# A nanobody against FAD:protein FMN transferase

The starting design is a nanobody that rests all three CDR loops against a site made largely of strands on FAD:protein FMN transferase from Gammaproteobacteria.

Target sequence: MQGNNLIKDIPDLYVDLSSIAKGFGVDVVADYFEQLGVADYLVEVGGEIRLKGKNVEGVPWRIAIEKPTEDGSRAIQEVIEPGNMAVATSGDYRNYFEQDGVRYSHLINPKTGKPIANHVVSVTVLNPSCMTADALATAFSVMGEEKAIALANKEKLAVLLIVKTEQGFKEYPSDVFVPYMKQK

Starting design: QVQLVESGGGSVQAGGSLRLSCAASGVISGIYSMGWFRQAPGKQREFVAAIRRSDDYTYYADSVKGRFTITRDNAKNTMYLQMDSLKPEDTAVYYCNAEVFTGIYLQHDYWGQGTQVTVSS

Backbone model:
């Protein structure tokens, strides 16, 4: 219900069926494991995840949320313990640094030719359904952090945006997302 | 894949200071946090302090708050524990720890060999 209203509120959104097929595929496999009574699993397709229970070390699954670095290496921004949940990420941080031409092609205002001050580099969504999380992550990735967080809080959605600023990378979590952060 | 080498342990009188170092090498890109644990003879290993790599946020056990300070030198991939106002109860083997992720969900803990700290009364 709420997801349909969200999609309508985002101008210029297109839904690439290949972009949501990963989340759907994850849900199909995870639902099969649920039918079999599997207590512990992590299903991953292309970075989209649905998980339950404990990892091979016997502790709850923990998921790293990555950020790009200036030298193109990866770094870990946050580690969360999602519980029985899907985790979907959009806002391709590798394409942010790997695009040909200007390294900051998505950071250049096409009207002025100057760097854009803030840039959403990733969106992470938690949801019981990986297909839903995948679709929401895509939708939020095109909104900018202020609109995305306002809507996520209104709809009580667990969302984290990572934004590149002049001071480095900043986190913009929704209210529902905050408890997943800052775990030891 | 990650190697941790502690140094700086030794013997001091109560009220004295020591500074522990932990140098990390190998495949260090996946390190999320580094920290210190300690184990006294006949006791369980206990948490002392930790620092997150992303923002240098620090955590301390209640027993060491205000006396110990954890810091990190990113350029040297080295973590430090400044231990001030040492008490005999701080006597233990101190272990460096790194929490490492391979990809986004394969978590591993790496440990150093430990360094002895002895605080005499």
């Amino acid at each position: 219900m709420q997801g349909n209203n969200l999609i309508k509120d985002i101008p210029d959104l297109y839904v690439d069926l290949s972009s949501i097929a990963k989340g759907f595929g994850v849900d199909v496999v995870a639902d099969y494991f649920e039918q079999l009574g599997v207590a512990d699993y992590l299903v991953e397709v292309g970075g989209e995840i649905r998980l339950k229970g404990k990892n091979v070390e016997g502790v709850p699954w923990r998921i790293a949320i990555e950020k790009p670095t200036e030298d193109g290496s990866r770094a870990i921004q946050e580690v969360i313990e999602p519980g029985n949940m899907a985790v979907a990420t959009s806002g391709d941080y590798r394409n942010y640094f790997e695009q040909d031409g200007v390294r900051y092609s998505h950071l250049i205002n096409p009207k002025t030719g100057k760097p854009i001050a803030n840039h959403v580099v990733s969106v992470t969504v938690l949801n019981p359904s990986c297909m839903t999380a995948d679709a929401l992550a895509t939708a939020f990735s095109v909104m900018g952090e202020e609109k995305a967080i306002a809507l996520a809080n209104k709809e009580k959605l667990a969302v984290l945006l990572i934004v590149k600023t002049e001071q480095g990378f900043k986190e913009y979590p929704s209210d529902v997302f905050v408890p997943y952060m800052k775990q030891k | 894949q990650v190697q941790l080498v502690e140094s700086g342990g030794g013997s001091v009188q109560a009220g004295g200071s020591l500074r522990l170092s932990c140098a990390a090498s190998g495949v260090i890109s996946g390190i999320y946090s580094m920290g210190w644990f300690r184990q006294a003879p006949g006791k369980q290993r206990e948490f002392v302090a930790a620092i997150r790599r992303s923002d240098d946020y620090t955590y301390y056990a209640d027993s060491v708050k205000g006396r110990f300070t954890i810091t990190r030198d990113n350029a040297k991939n080295t973590m430090y524990l400044q231990m001030d106002s040492l008490k005999p109860e701080d006597t233990a083997v101190y272990y460096c720890n790194a929490e490492v992720f391979t990809g986004i969900y394969l978590q591993h803990d790496y440990w150093g060999q430990g360094t002895q700290v002895t605080v005499s009364s």

The binder's Tyr32 and Phe101 share target Ile76 and Val79, its Ile104 pairs backbones with target Ala64, and its Glu99 forms a salt bridge with target Arg62. Numbering is sequential along each chain, not an antibody scheme. All structures, and all judgments of whether binding rises, falls or holds, are computed rather than measured.

## G30R and Q107N

Problem: The binder's Gly30 in CDR1 grazes target Ile76, and its Gln107 in CDR3 grazes target Arg62. What do G30R and Q107N do?

Solution: The predicted effect is positive, and both carry forward. Arg30 forms a salt bridge with target Glu66, hydrogen-bonds to the Arg74 backbone and lies against Ile76. Binder Ser29 gains a backbone bond to that isoleucine. Asn107 makes no lasting contact, so anchoring CDR1 is the likelier explanation, though neither mutation is tested alone.

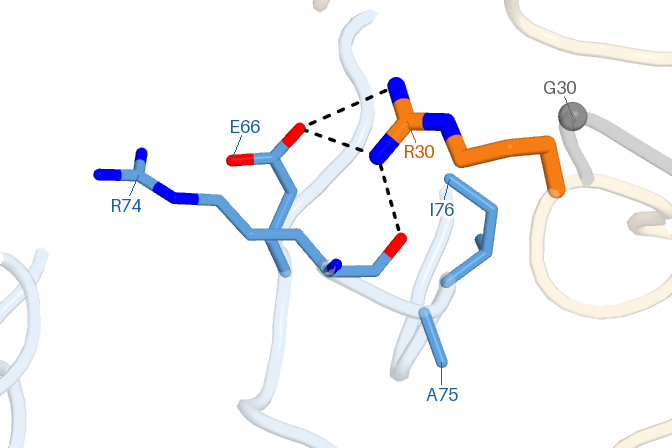
G30R near target Glu66, Arg74 and Ile76, with the old side chain gray, the new orange and the target's residues blue. These views use one predicted model apiece and draw its polar contacts as dashes; the discussion ignores those that don't recur across predictions.

## S29Y and R30A

Problem: Binder Ser29 and Arg30 hold target Glu66 and the strand from Arg74 to Ile76. How do S29Y and R30A fare?

Solution: They are expected to reduce affinity and are dropped. Neither new residue keeps a stable contact, which probably outweighs a new salt bridge from binder Arg52 to target Glu78.

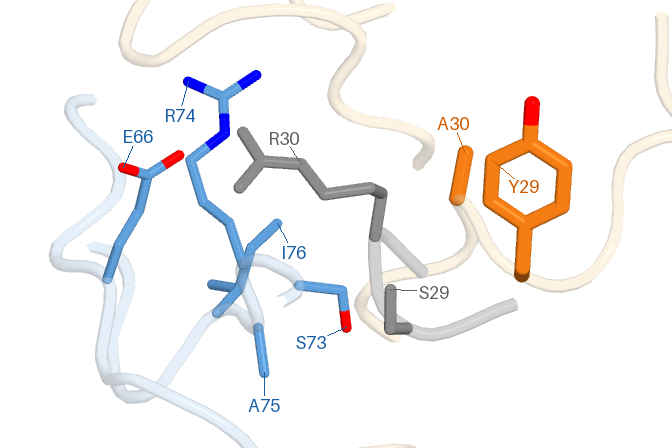
S29Y and R30A beside target Glu66, Ala75 and Ile76.

## S54F and F101L

Problem: Binder Ser54 in CDR2 brushes target Gln77, while Phe101 in CDR3 covers target Arg62, Ala64, Ile76 and Val79. What follows from S54F and F101L?

Solution: The predicted effect is about neutral, and neither is kept. Both new residues touch target Ile76, but Leu101 loses target Arg62 and Val79. The binder shifts, and new CDR3 contacts may offset lost CDR1 hydrogen bonds.

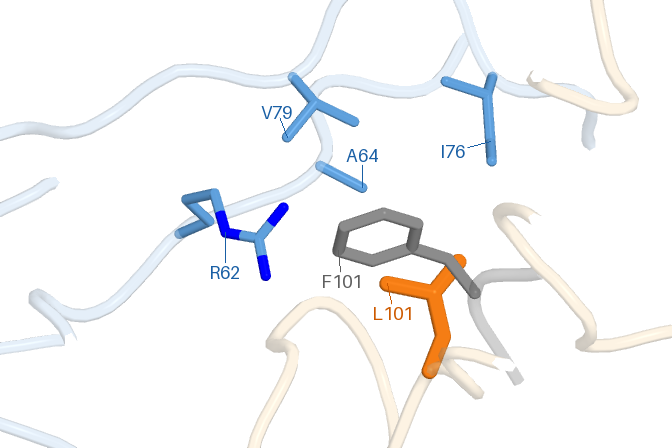
F101L among target Arg62, Ala64, Ile76 and Val79.

## R30I and E99D

Problem: Binder Arg30 and Glu99 pair with target Glu66 and Arg62, respectively. What happens with R30I and E99D?

Solution: The predicted effect is strongly negative, and the binder cannot be reliably placed. Removing one charge and shortening the other's reach may undo both salt bridges.

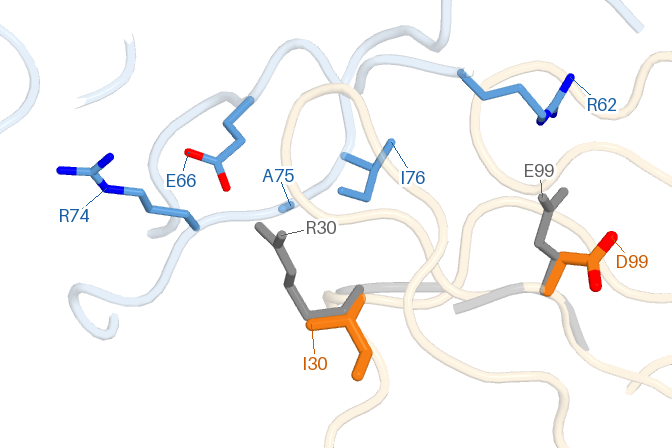
R30I and E99D overlaid on the earlier pose, near target Arg62 and Glu66.

## R30A, Y32Q, Y59N and I104P

Problem: Binder Arg30, Tyr32, Tyr59 and Ile104 meet target Glu66, Val79, Lys184 and Ala64, respectively. What comes of R30A, Y32Q, Y59N and I104P?

Solution: Together they are expected to reduce affinity greatly, and no trustworthy arrangement emerges. Proline cannot donate a backbone hydrogen bond, which could disturb pairing with target Ala64, but any of the mutations may contribute.

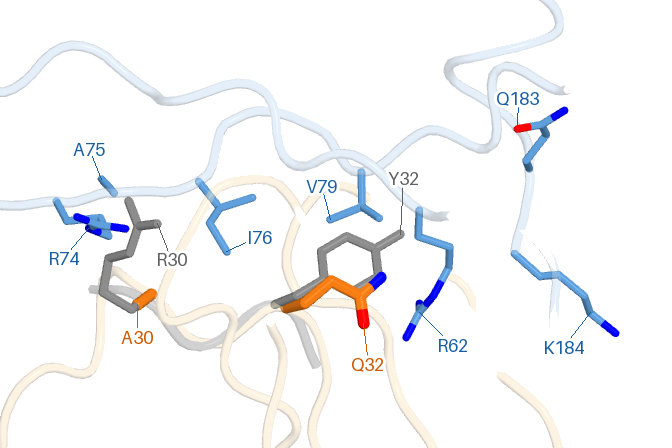
Y32Q and R30A near target Arg74, Ile76 and Val79.

## S29A and F101M

Problem: Binder Ser29 touches target Ala75 and bonds to the Ile76 backbone, while Phe101 spans target Arg62, Ala64, Ile76 and Val79. What about S29A and F101M?

Solution: A large negative effect is predicted. Ala29 preserves serine's contacts, while Met101 loses target Arg62 and Val79. The neutral Leu101 design loses those too, so the contacts do not fully explain the drop.

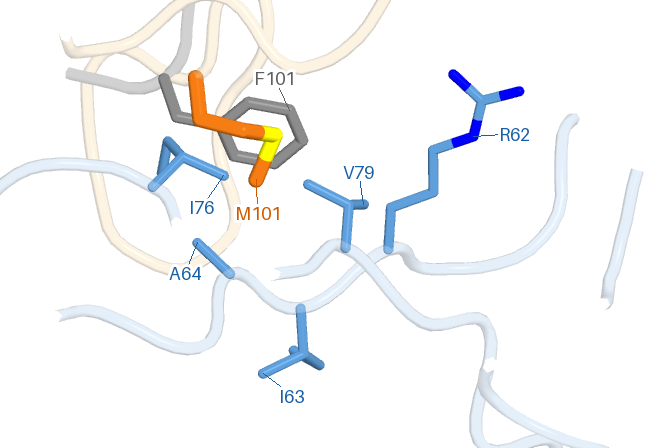
F101M beside target Arg62, Ala64, Ile76 and Val79.

## I104L and Y105G

Problem: In CDR3, Ile104 lies against target Ile49 and Glu66, and Tyr105 against target Leu42 and Glu44. How do I104L and Y105G compare?

Solution: Predicted affinity is about unchanged, so the best design so far stands. Leu104 keeps the backbone bond and adds target Gly47, while Gly105 only skims the surface. The ring may be dispensable, or leucine may compensate.

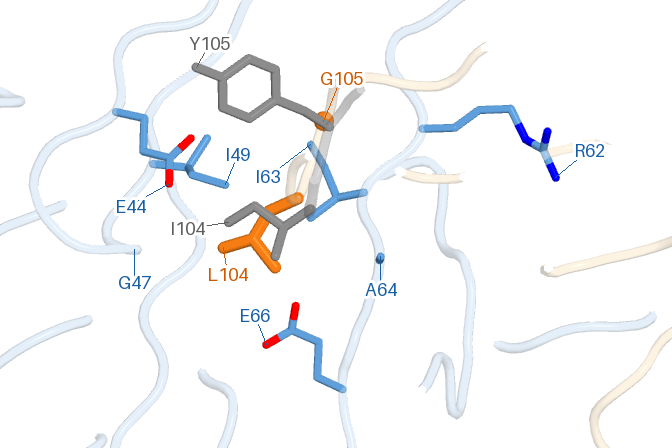
I104L and Y105G near target Glu44, Gly47, Ile49 and Ala64.

## S29I and Y32Q

Problem: Binder Ser29 adjoins target Ala75, and Tyr32 covers target Ile76 and Val79. What do S29I and Y32Q bring?

Solution: They are expected to reduce affinity sharply, and the binder's placement becomes uncertain. Polar glutamine may cover this hydrophobic patch poorly, though Ile29 could also matter.

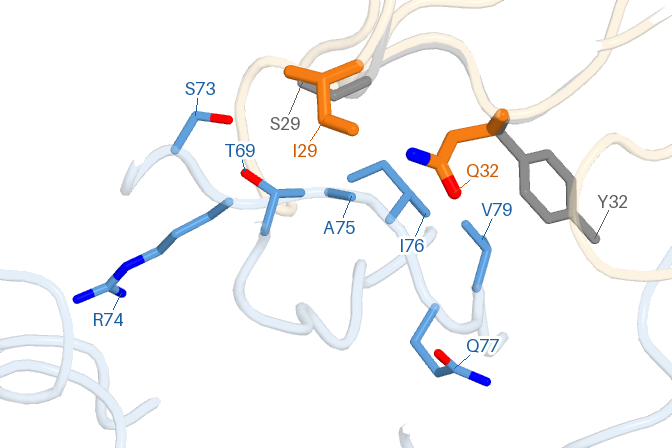
S29I and Y32Q overlaid on the earlier pose, near target Ala75, Ile76 and Val79.

## R52K and Y59H

Problem: In CDR2, Arg52 hydrogen-bonds to the target's Gln183 backbone, and Tyr59 leans on target Lys184. What results from R52K and Y59H?

Solution: The pair is expected to enhance affinity and joins the best design so far. Lys52 forms a salt bridge with target Glu78, and binder Ser54 and Tyr57 settle against target Gln77 and Gln183. His59 has no persistent partner, suggesting that the charge pairing helps.

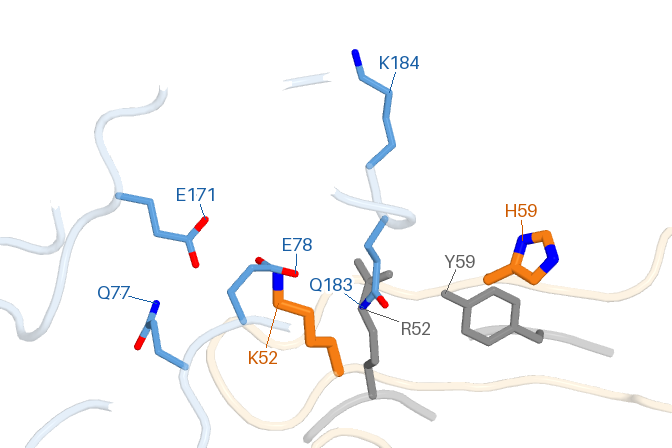
R52K and Y59H near target Glu78, Gln183 and Lys184.

## R30F, Y32V, F101W and Y105F

Problem: Binder Arg30, Tyr32 and Phe101 surround target Ile76, while Tyr105 meets target Leu42 and Glu44. How do R30F, Y32V, F101W and Y105F perform?

Solution: The predicted effect is heavily negative, with no dependable binding geometry. Losing arginine's charge while resizing the central side chains plausibly spoils the fit.

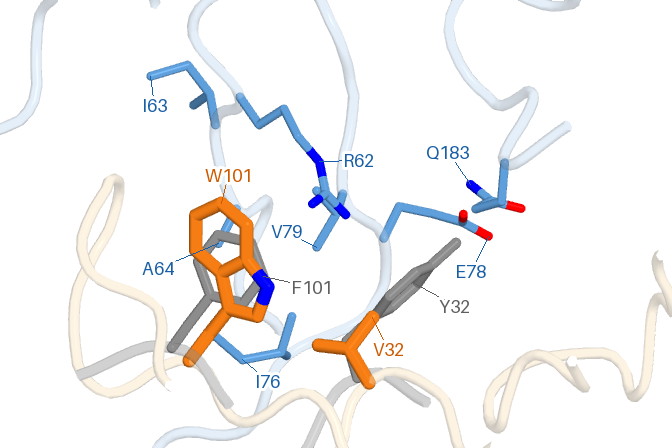
F101W and Y32V around target Arg62, Ile76 and Val79.

## S29N, Y57I, H59W and G103R

Problem: Binder Ser29 and Tyr57 touch target Ala75 and Gln183, binder His59 is unengaged, and Gly103 grazes target Ala64. What do S29N, Y57I, H59W and G103R change?

Solution: A positive effect is predicted, and all are kept. Asn29 retains the backbone pairing and adds a hydrogen bond to target Ser73, while Trp59 rests on target Lys184. Ile57 and Arg103 find no steady partners, so the amide and the broad ring are plausible contributors.

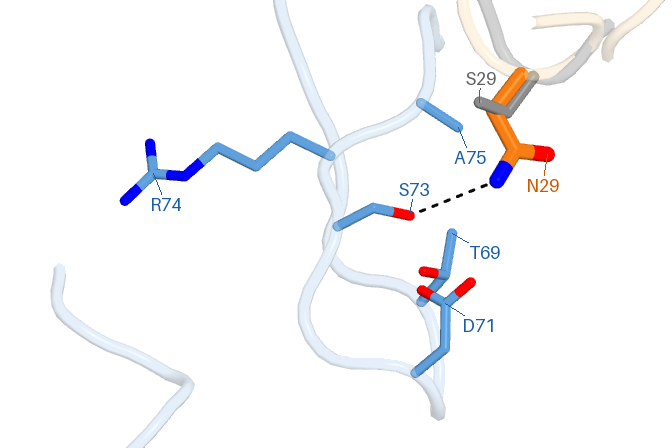
S29N beside target Ser73 and Ala75.

## N29S, W59Y, R103G and N107Q

Problem: Binder Asn29 and Trp59 engage target Ser73 and Lys184, while binder Arg103 and Asn107 touch little. What if N29S, W59Y, R103G and N107Q restore the starting residues?

Solution: This is expected to reduce affinity substantially. The contacts that positions 29 and 59 make with target Ser73 and Lys184 vanish, and Gln107's new hydrogen bond to target Arg62 apparently cannot compensate.

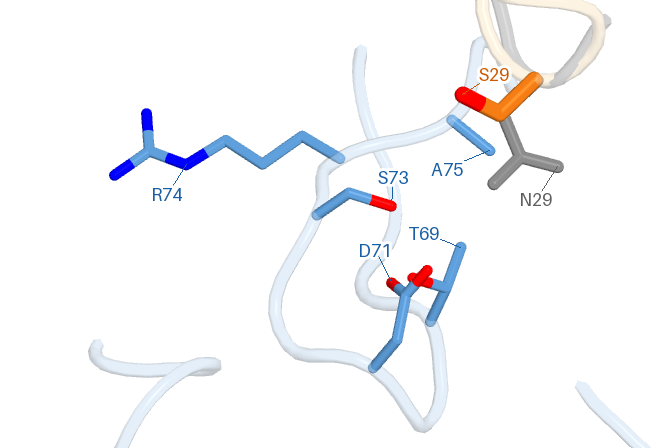
N29S beside target Ser73 and Ala75.

## W59T and I104F

Problem: Binder Trp59 lies on target Lys184, and Ile104 on target Ile49, Ala64 and Glu66. Where do W59T and I104F lead?

Solution: The predicted effect is negative, although Thr59 hydrogen-bonds to target Gln183 and Phe104 additionally reaches target Glu44, Gly47 and Ile63. Losing the tryptophan, and binder Tyr105's contact with target Ile49, may cost more.

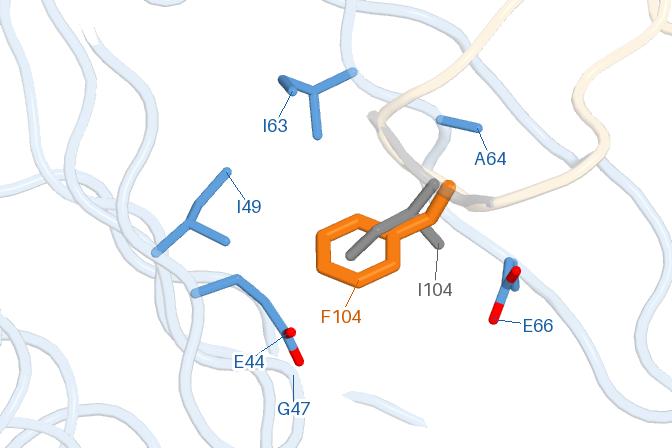
I104F among target Glu44, Ile49, Ile63 and Ala64.

## Y32V and N107R

Problem: Binder Tyr32 covers target Ile76, Glu78 and Val79, while Asn107 brushes target Asn55 and Arg62. How do Y32V and N107R fare?

Solution: The predicted effect is markedly negative. Val32 no longer reaches target Glu78, and Arg107 pairs with target Glu57 but approaches the target's positive Arg62. Reduced coverage, repulsion or both may be responsible.

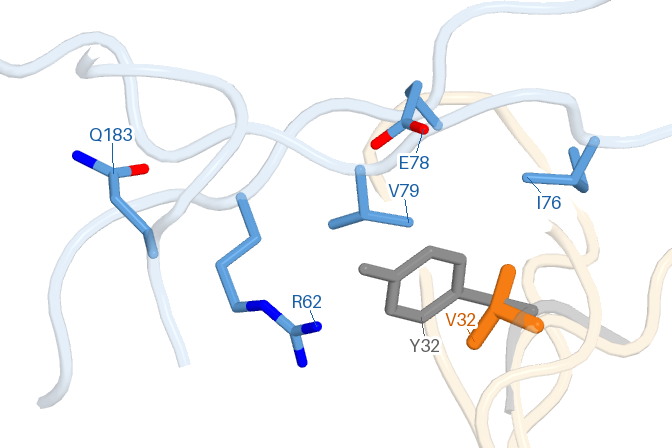
Y32V near target Ile76, Glu78 and Val79.

## R30V, K52S, R103K and I104L

Problem: Binder Arg30 and Lys52 pair with target Glu66 and Glu78, binder Arg103 is free, and Ile104 touches target Ile49. What follows R30V, K52S, R103K and I104L?

Solution: The set is expected to reduce affinity greatly. Both salt bridges disappear, binder Asn29 releases its strand, and Leu104 misses target Ile49. Since Leu104 appears earlier in a neutral design, the lost charges are likelier causes.

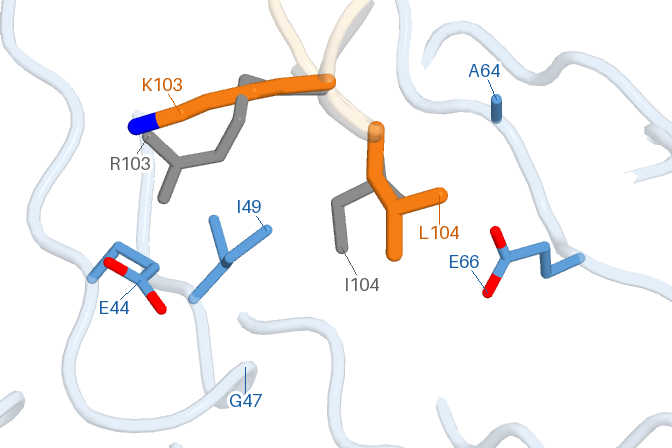
I104L and R103K with target Ile49, Ala64 and Glu66.

## R30I and S54T

Problem: Binder Arg30 holds target Glu66 and the Arg74 backbone, and Ser54 bonds to the target's Gln77 backbone. What do R30I and S54T do?

Solution: A negative effect is predicted. Both new residues make only glancing contacts, and binder Asn29 again lets go, suggesting that Arg30 helps position its neighbor.

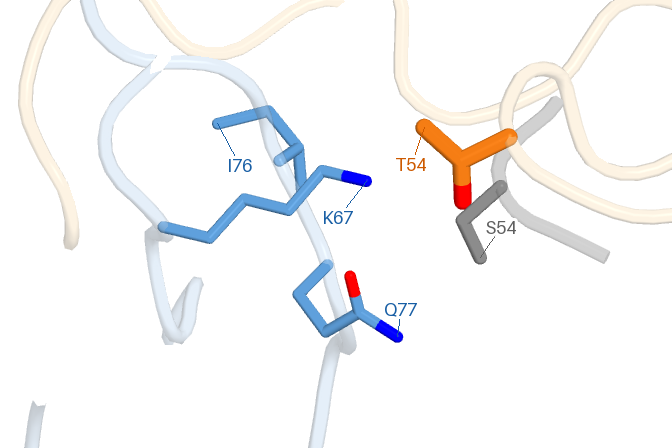
S54T near target Lys67, Ile76 and Gln77.

## N29H, S54Y, I104T and Y105S

Problem: Binder Asn29 and Ser54 hydrogen-bond to target Ser73, Ile76 and Gln77, while binder Ile104 and Tyr105 share target Ile49. What comes of N29H, S54Y, I104T and Y105S?

Solution: They are expected to reduce affinity steeply. His29 and Tyr54 touch the target without those hydrogen bonds. Thr104 and Ser105 leave target Ile49, and these losses probably outweigh Ser105's new bond to target Glu44.

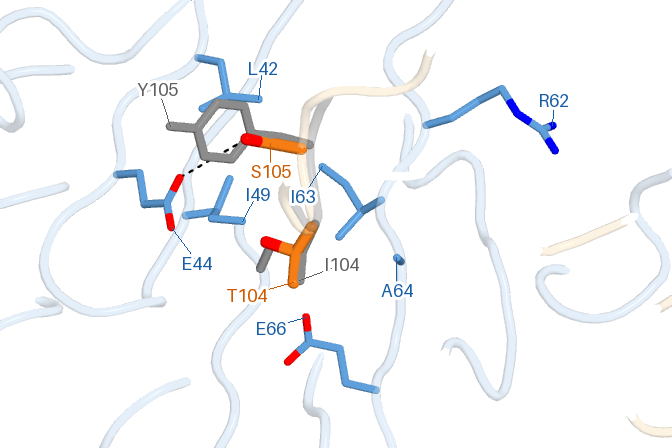
I104T and Y105S near target Leu42, Glu44 and Ile49.

## The final design

The best design overall carries S29N, G30R, R52K, Y57I, Y59W, G103R and Q107N, which together are expected to enhance affinity greatly over the start. Its interface is confidently modelled.

Final sequence: QVQLVESGGGSVQAGGSLRLSCAASGVINRIYSMGWFRQAPGKQREFVAAIKRSDDITWYADSVKGRFTITRDNAKNTMYLQMDSLKPEDTAVYYCNAEVFTRIYLNHDYWGQGTQVTVSS

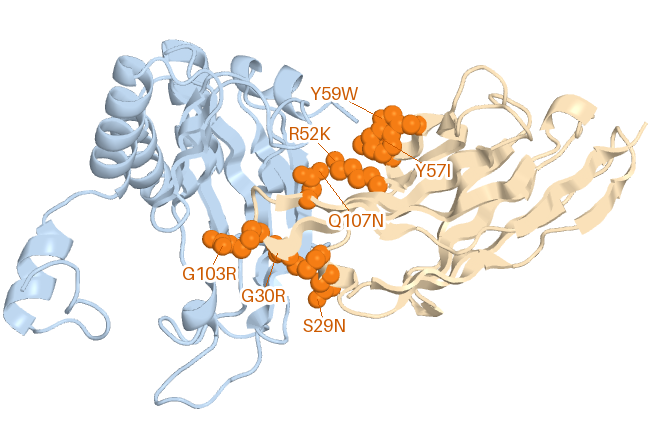
The final complex, with the target pale blue, the binder pale orange and side chains changed from the start as orange spheres.

## What this target wants

The predictions favor complementary charges around a hydrophobic center. Binder Arg30, Lys52 and Glu99 pair with target Glu66, Glu78 and Arg62. The binder's aromatic Tyr32 and Phe101 cover target Ile76 and Val79, while its aliphatic Ile104 meets target Ile49 and pairs backbones with Ala64. Compact polar residues at binder positions 29 and 54 hydrogen-bond along the target strand from Ser73 to Gln77, and a broad ring at 59 suits target Lys184.

The predictions disfavor every design that replaces binder Arg30 or Tyr32, and those with large or branched hydrophobic residues at 29. Position 105 appears more forgiving. Because mutations always come in combination, these preferences remain inferences.